# Reading an antibody's interface with a PASTA domain-containing protein

Our target comes from a PASTA domain-containing protein of Pseudonocardiaceae: MEQPDMVEVPNLVGLTVPIARGLGHDAGLVVTGPDLDGPALGALTWPGTWVVTAQNPPGGRRLRRADVVRIEFEKFREHGGA

Our starting binder is an antibody Fv: VH: EVQLVESGAEVKKPGSSVKVSCKASGGGIYNYAMTWVRQAPGQGLEWVGGFLPYYDIANYAQKFQGRVTITADESTSTAYMELTSLTSEDTAVYYCARERGDGPDSSSPWGQGTLVTVSS VL: DIQLTQSPSSLSASVGDRVTITCQASQDIYGNLNWYQQKPGKAPNLLIYDADRLQTGVPSRFRGSGSGTDFTFTISSLQPEDIATYYCQQDFTLPYTFGQGTRLEIK

Modelled complex:
Amino acid sequence: MEQPDMVEVPNLVGLTVPIARGLGHDAGLVVTGPDLDGPALGALTWPGTWVVTAQNPPGGRRLRRADVVRIEFEKFREHGGA
Amino acid sequence: EVQLVESGAEVKKPGSSVKVSCKASGGGIYNYAMTWVRQAPGQGLEWVGGFLPYYDIANYAQKFQGRVTITADESTSTAYMELTSLTSEDTAVYYCARERGDGPDSSSPWGQGTLVTVSS
Amino acid sequence: DIQLTQSPSSLSASVGDRVTITCQASQDIYGNLNWYQQKPGKAPNLLIYDADRLQTGVPSRFRGSGSGTDFTFTISSLQPEDIATYYCQQDFTLPYTFGQGTRLEIK
């Protein structure tokens, strides 16, 4: 029996943070940084490009609607900085 | 609950500068983007720019580049916006706002607004 | 810069009516759209973030929906205290931008 609130976790690794936030939201999930007491993801997309390097849970897992996907990210330059 | 209180109204002459303050109480500003939005009389909202103390990073809308500086003082939980080379087109209410955090219980408080009137 | 176009620019409605306001973005912003209410003489107040998430403390009659370029804001049953101007705002990319606003009046 299909749970109406179950959604598939998208693969966010390699995306910029604004795109990852949007895709996670479109899937019915809450995308957050690694620490809820740290900087908000919206503020972290300020100057330069931030790219997702890891997520938990991984893409393809199933979660309930409004469950959290935590991401790690780097500023894009040579390996994630700008 | 976080509250933002801005400095009082200013009357300025063209060519001068204004610096508006925005003091936070009931919570910190270090982990949040502190933004400034203005509203000319009878007009809509216009983003001026913001500052993220955590990374010491500022960003400004193109039309304000070179004329605006947004900073914060963590020791007093106060954000500042300074706008230079004022013209009558800068007459507006200037709001500070703290951007929402990621948590479900986060808030996005706004200051009460500071009227800046530029006239000769 | 991302342009946000709201429709309508103004409207009048009666208490109890369903009110719908739309916001169209000039490019795909996914779900990175917020809705603000500004009552006369007051600062804006966040109602909806990330397109469809209700800010804590905001009455459930307010609802947002949409993704990509087309977004909708709805008041299910208009109340007298909902007299305000409503703005959409994107936070997908800098500079942040606002729609031109929708002025809502009660008949």

Numbering runs sequentially along each chain, without an antibody scheme. Every structure and binding effect here is computed rather than measured, and may be mistaken.

Let's walk across the site. The light chain meets the target helix bearing P18, I19, R21 and H25, where light D50 and D91 form salt bridges with the arginine. The heavy chain covers target P39 through P47, and heavy D102 hydrogen-bonds to the backbone of target L41. Both chains gather around target W46.

We compare each trial with the best design so far, the parent sequence.

## 1. Heavy L52I/I57T/D102E

We begin with heavy L52I/I57T/D102E, and predicted affinity is lower. In the parent sequence, CDR-H2 residues L52 and I57 touch target A43 and P47 respectively, while D102 in CDR-H3 lies against target T32, A40 and L41. A longer acid could misplace the hydrogen bond to L41, but the variant cannot be placed reliably, and we cannot separate three replacements. We keep none.

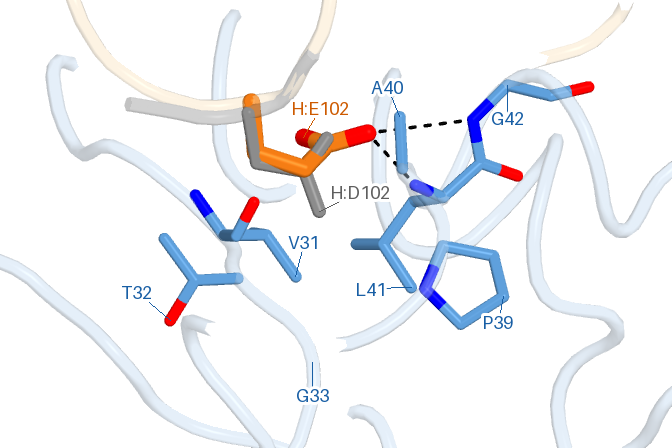
Heavy D102E near target T32, A40 and L41, with the old side chain gray, the new one orange and target residues blue. The close-ups each come from a single predicted structure, whose polar contacts are dashed; a bond that most other predictions lack is treated as absent in the text.

## 2. Heavy N31Y

Heavy N31Y is inferior by the score, so we leave it behind. This CDR-H1 asparagine hydrogen-bonds to the backbone of target D37 and touches G38. A bulky ring may fit poorly so close to the target's main chain, though we have no dependable structure to check.

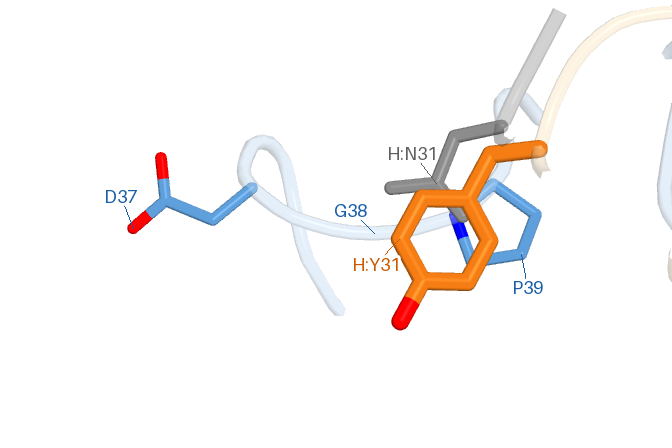
Heavy N31Y beside target D37, G38 and P39.

## 3. Light L94Y

Light L94Y brings a large predicted loss. The leucine, in CDR-L3, is one of several side chains surrounding target W46. Where tyrosine would sit is uncertain; my inference is that this corner accommodates a compact aliphatic group better than a long, rigid ring. Leucine stays.

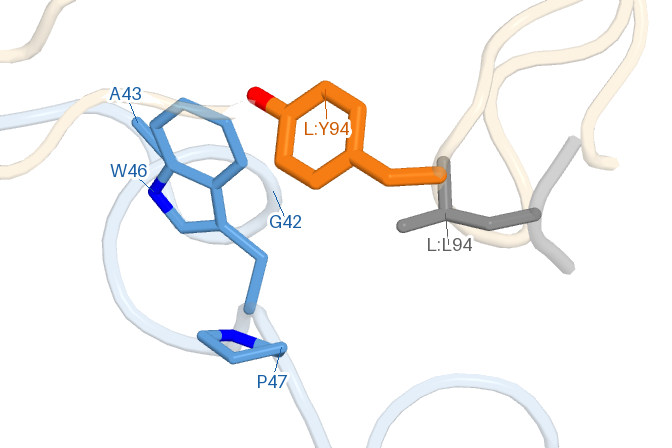
Light L94Y with target A43, W46 and P47.

## 4. Heavy G103M

With heavy G103M, predicted affinity is higher. Glycine at this CDR-H3 position has no consistent contact, whereas methionine reaches target V68. Covering that strand's valine with a flexible, nonpolar side chain plausibly explains the gain.

The surroundings adjust too. Heavy Y55 gains a hydrogen bond to the backbone of target L44, heavy N59 meets target W46 as heavy T35 and W47 leave it, and light Y30 loses target G22. We carry methionine forward.

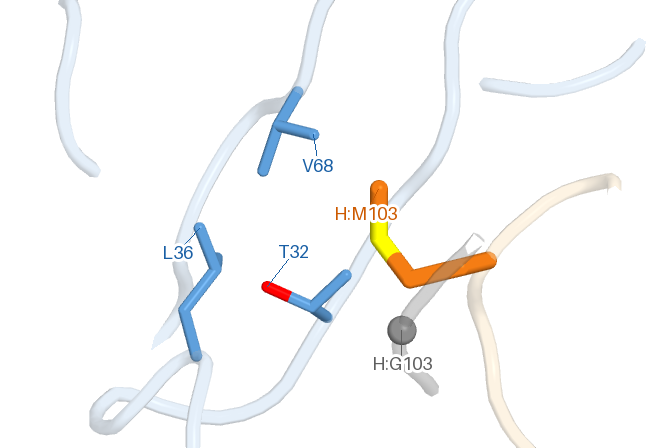
Heavy G103M with target T32, L36 and V68.

## 5. Heavy Y32W/L52F, light D50S

Heavy Y32W/L52F with light D50S is superior by the score. Heavy L52 touches target A43 and W46; phenylalanine keeps both and adds P39 and L44, suggesting that a broad ring suits this nonpolar patch. In CDR-H1, Y32 only grazes target A43, and tryptophan finds no lasting partner. In CDR-L2, serine stays against target H25, although a backbone hydrogen bond goes.

Elsewhere, heavy E99 and light R53 gain hydrogen bonds to the backbones of target A43 and H25 respectively. Heavy T35 returns to target W46, while heavy N31 loses target G38 and A40. Phenylalanine is a tempting explanation, but the credit belongs to the set, and all three join the parent sequence.

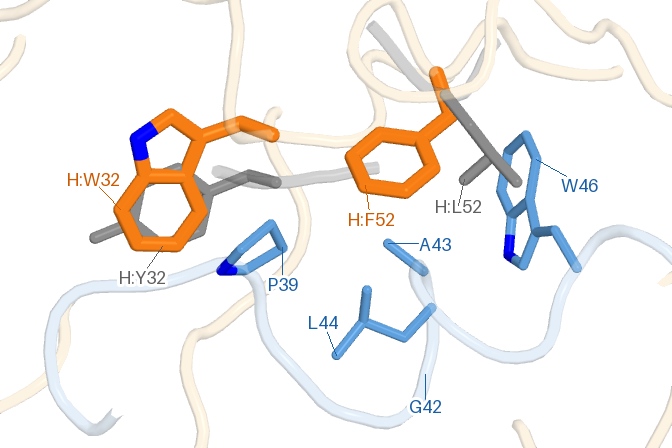
Heavy L52F and Y32W with target P39, A43, L44 and W46.

## 6. Heavy D102N, light R53Y/D91E

Heavy D102N with light R53Y/D91E is far less likely to bind, by the model, and we discard it. Three polar contacts are at stake: heavy D102 bonds to the backbone of target L41, light R53 to the backbones of target H25 and L29, and light D91 pairs with target R21. Removing two charges and lengthening an acid may upset that arrangement, but no reliable structure emerges to tell us which matters.

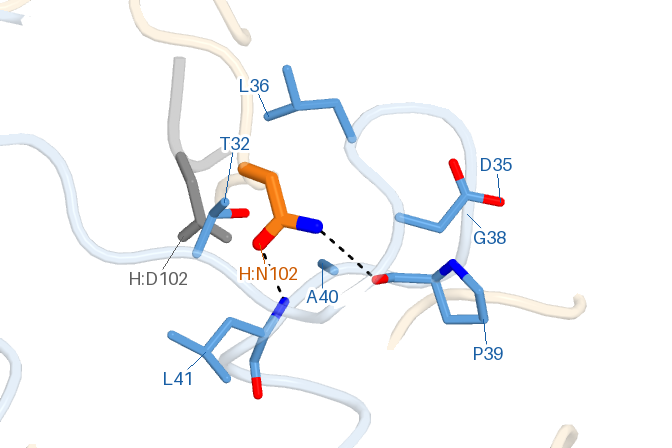
Heavy D102N among target T32, A40 and L41.

## 7. Heavy F52Y

Now take heavy F52Y: predicted affinity is much lower. The only addition is a hydroxyl, on a ring that sits among target P39, A43, L44 and W46. The new geometry is unresolved, but I suspect the hydroxyl is crowded or buried without a partner. We retain phenylalanine.

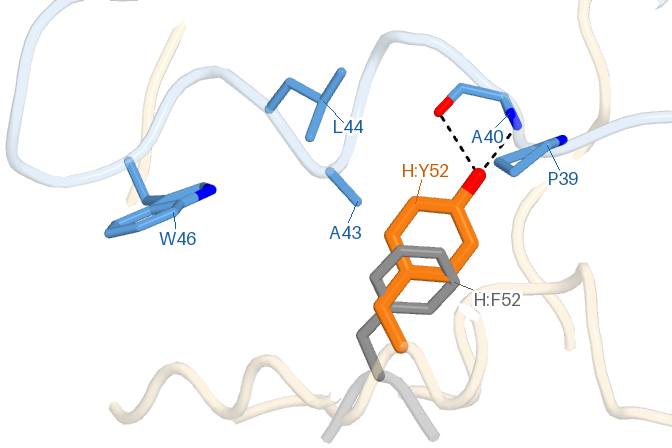
Heavy F52Y amid target P39, A43, L44 and W46.

## 8. Heavy N31Y/Y55F, light D91H

Heavy N31Y/Y55F with light D91H is far inferior by the score. In the parent sequence, heavy N31 touches target P39, heavy Y55 touches target L44 and P47, and light D91 offsets the charge of target R21. Histidine cannot supply that negative charge, and heavy N31Y has already fared poorly alone. Without a trustworthy placement we cannot divide the blame, and all three go.

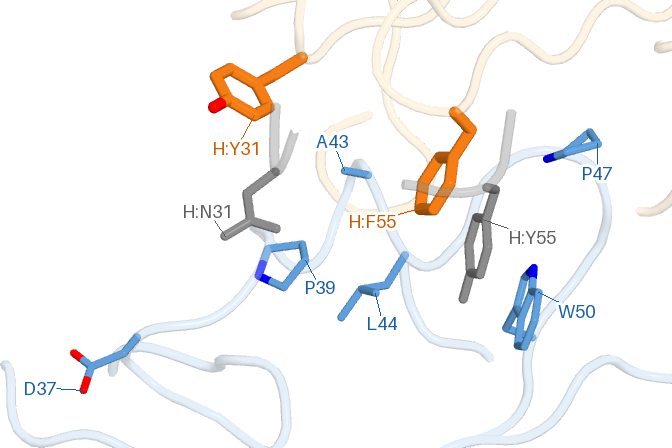
Heavy Y55F and N31Y with target D37, P39, L44 and P47.

## 9. Heavy Y54W/I57Y

Heavy Y54W/I57Y gives a predicted gain. Both positions lie in CDR-H2. Tryptophan at 54 keeps target P39 but lacks the old tyrosine's contact with L44. Tyrosine at 57 keeps target P47 and adds W46. An aromatic face is a natural partner for proline and tryptophan, which may explain the result, though neither replacement is tested alone. Both enter the parent sequence.

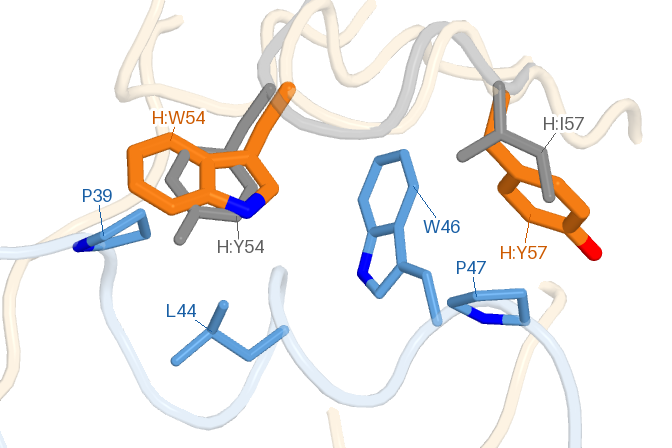
Heavy Y54W and I57Y alongside target P39, L44, W46 and P47.

## 10. Heavy Y57L, light Y96W

For heavy Y57L with light Y96W, we see a large predicted loss. Leucine holds target P47 but no longer reaches W46. In CDR-L3, Y96 both touches and hydrogen-bonds to that same target tryptophan, and its replacement does neither. Heavy F52 and Y55 also lose contacts, while heavy W54 and D102 gain some. Loosening the enclosure of target W46 from both chains seems the likely cost, and we adopt neither replacement.

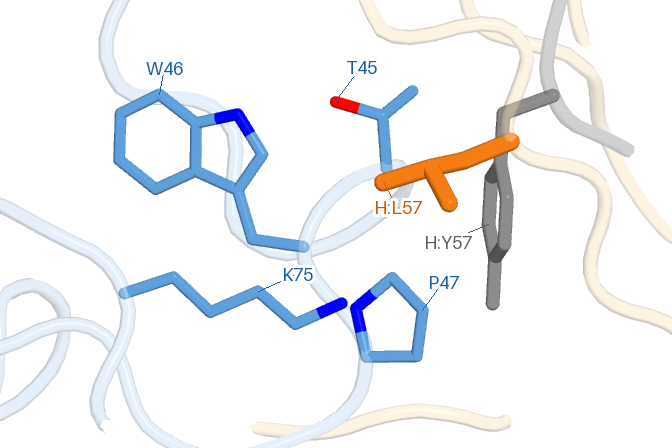
Heavy Y57L near target W46 and P47.

## 11. Heavy Y57M, light R53F

Heavy Y57M with light R53F is less likely to bind, by the model. Methionine, like leucine, keeps target P47 and loses W46. Phenylalanine in CDR-L2 touches target G28 and A66, but its ring cannot reproduce arginine's hydrogen bonds to the target backbone at H25 and L29. Light Y96 also loses its packing against target W46. New contacts, including a salt bridge from light D52 to target R65, apparently fail to compensate. The parent sequence stands.

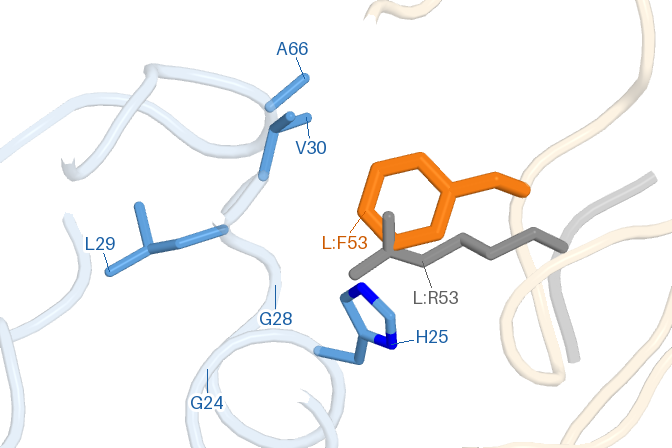
Light R53F with target H25, G28, L29 and A66.

## 12. Light Y30F/L94I

Light Y30F/L94I makes predicted affinity much lower, and we set it aside. Y30, in CDR-L1, rests against target I19, and light L94 against target W46. We have merely removed a hydroxyl and moved a branch point, yet the model cannot settle on a complex. The contacts do not explain so large an effect.

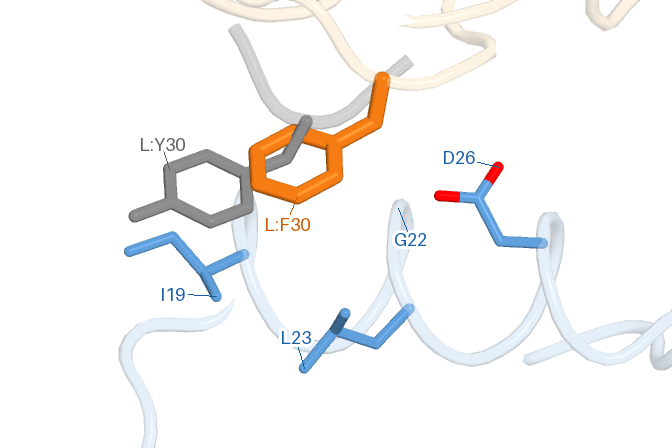
Light Y30F beside target I19, G22, L23 and D26.

## 13. Heavy P104Y, light Y30E

Heavy P104Y with light Y30E proves far inferior by the score. The CDR-H3 proline touches target V30, whereas tyrosine has no regular partner. Light residue 30 leaves target I19 and, as glutamate, pairs with target R77. Notice that the whole antibody now sits differently, so this salt bridge is no simple addition to the old interface. We keep neither replacement.

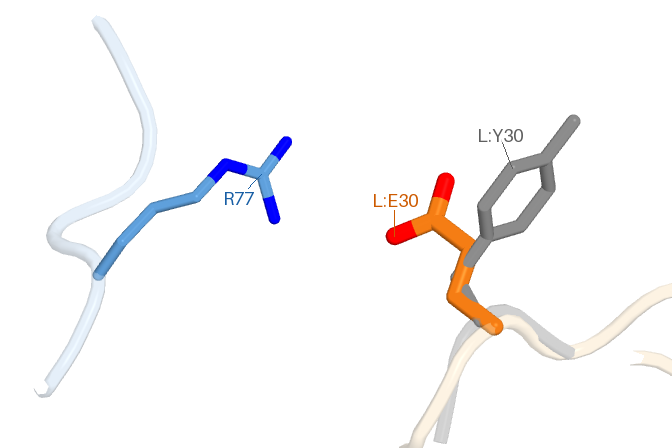
Light Y30E and target R77, with the old binder superimposed on the new pose.

## 14. Light Y30F/L94K

Light Y30F/L94K produces a large predicted loss. Phenylalanine keeps target I19 and adds G22 and L23, and lysine still touches target W46. Amid other shifts, heavy A33 and T35 lose target W46, and heavy F52 loses target A43. Charge may be unwelcome beside the tryptophan, but tyrosine and isoleucine at light 94 also accompany losses, so leucine's shape may matter more. Light Y30F could contribute too. We drop both.

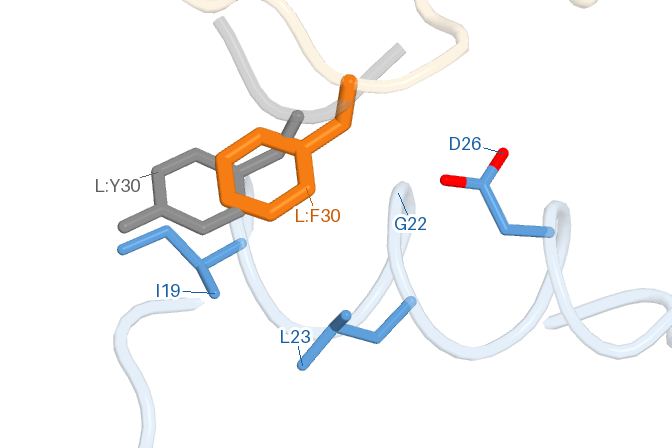
Light Y30F facing target I19, G22 and L23.

## 15. Heavy D102L

With heavy D102L, the antibody is much less likely to bind, by the model. Aspartate fits against target T32, A40 and L41 and hydrogen-bonds to the L41 backbone. Leucine branches similarly but has neither charge nor side-chain hydrogen bonding. Its placement is uncertain, yet a need for a short acid would also fit the losses with glutamate and asparagine, each tried in combination. Aspartate remains.

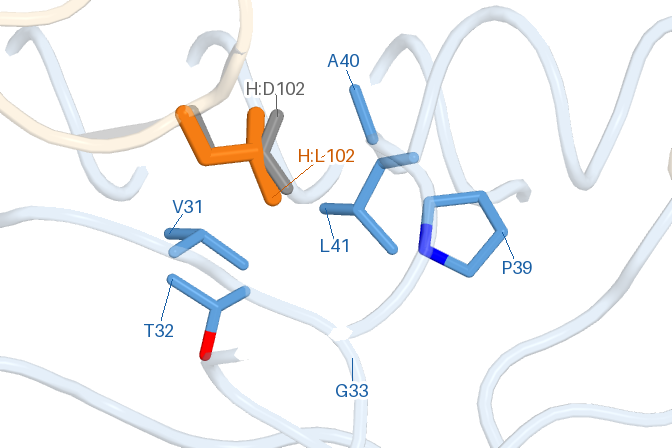
Heavy D102L near target T32, A40 and L41, with the variant superimposed on the earlier design's pose.

## 16. Heavy Y57F

Heavy Y57F leaves predicted affinity essentially unchanged. Both rings touch target W46 and P47, so the hydroxyl appears dispensable. Recall that isoleucine, leucine and methionine here reach only the proline, which suggests that the ring is the useful part. The parent sequence keeps its tyrosine.

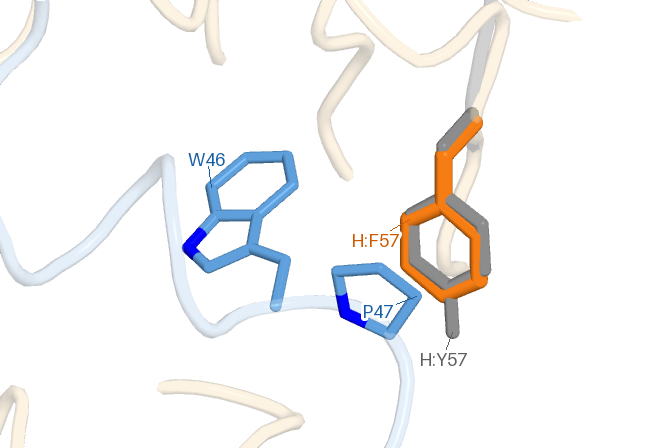
Heavy Y57F against target W46 and P47.

## What this target wants

Our best design comes from trial 9, carrying heavy Y32W/L52F/Y54W/I57Y/G103M and light D50S. Its predicted affinity is much higher than the starting design's, and its interface is modelled with confidence.

Here is its sequence: VH: EVQLVESGAEVKKPGSSVKVSCKASGGGIYNWAMTWVRQAPGQGLEWVGGFFPWYDYANYAQKFQGRVTITADESTSTAYMELTSLTSEDTAVYYCARERGDMPDSSSPWGQGTLVTVSS VL: DIQLTQSPSSLSASVGDRVTITCQASQDIYGNLNWYQQKPGKAPNLLIYSADRLQTGVPSRFRGSGSGTDFTFTISSLQPEDIATYYCQQDFTLPYTFGQGTRLEIK

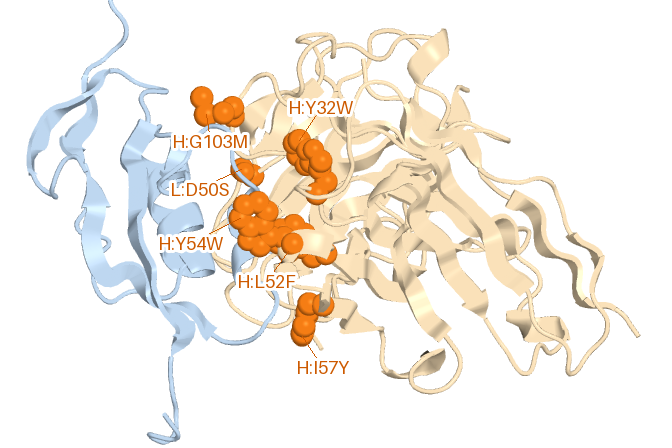
The whole final complex, with the target pale blue, the binder pale orange and side chains that differ from the start as orange spheres.

So what do the predictions favor? First, close nonpolar cover from target P39 to P47: phenylalanine at heavy 52, tyrosine or phenylalanine at heavy 57, and leucine at light 94. Light Y96 adds a hydrogen bond to target W46, and heavy W54 and Y55 extend the aromatic surface.

Second, they favor keeping the polar partners: aspartate at heavy 102 for the backbone of target L41, light D91 for target R21, and light R53 for the backbones of target H25 and L29. Our evidence for those two light positions comes only from combined replacements.

Third, they favor hydrophobic reach from heavy M103 to target V68, with heavy P104 kept against target V30 and light Y30 against target I19.

The clearest things to avoid, by the model, are a hydroxyl on heavy F52, tyrosine at light 94 or heavy 31, and leucine at heavy 102. And judge each group by its surroundings: the same hydroxyl that makes little predicted difference at heavy 57 brings a large predicted loss at heavy 52.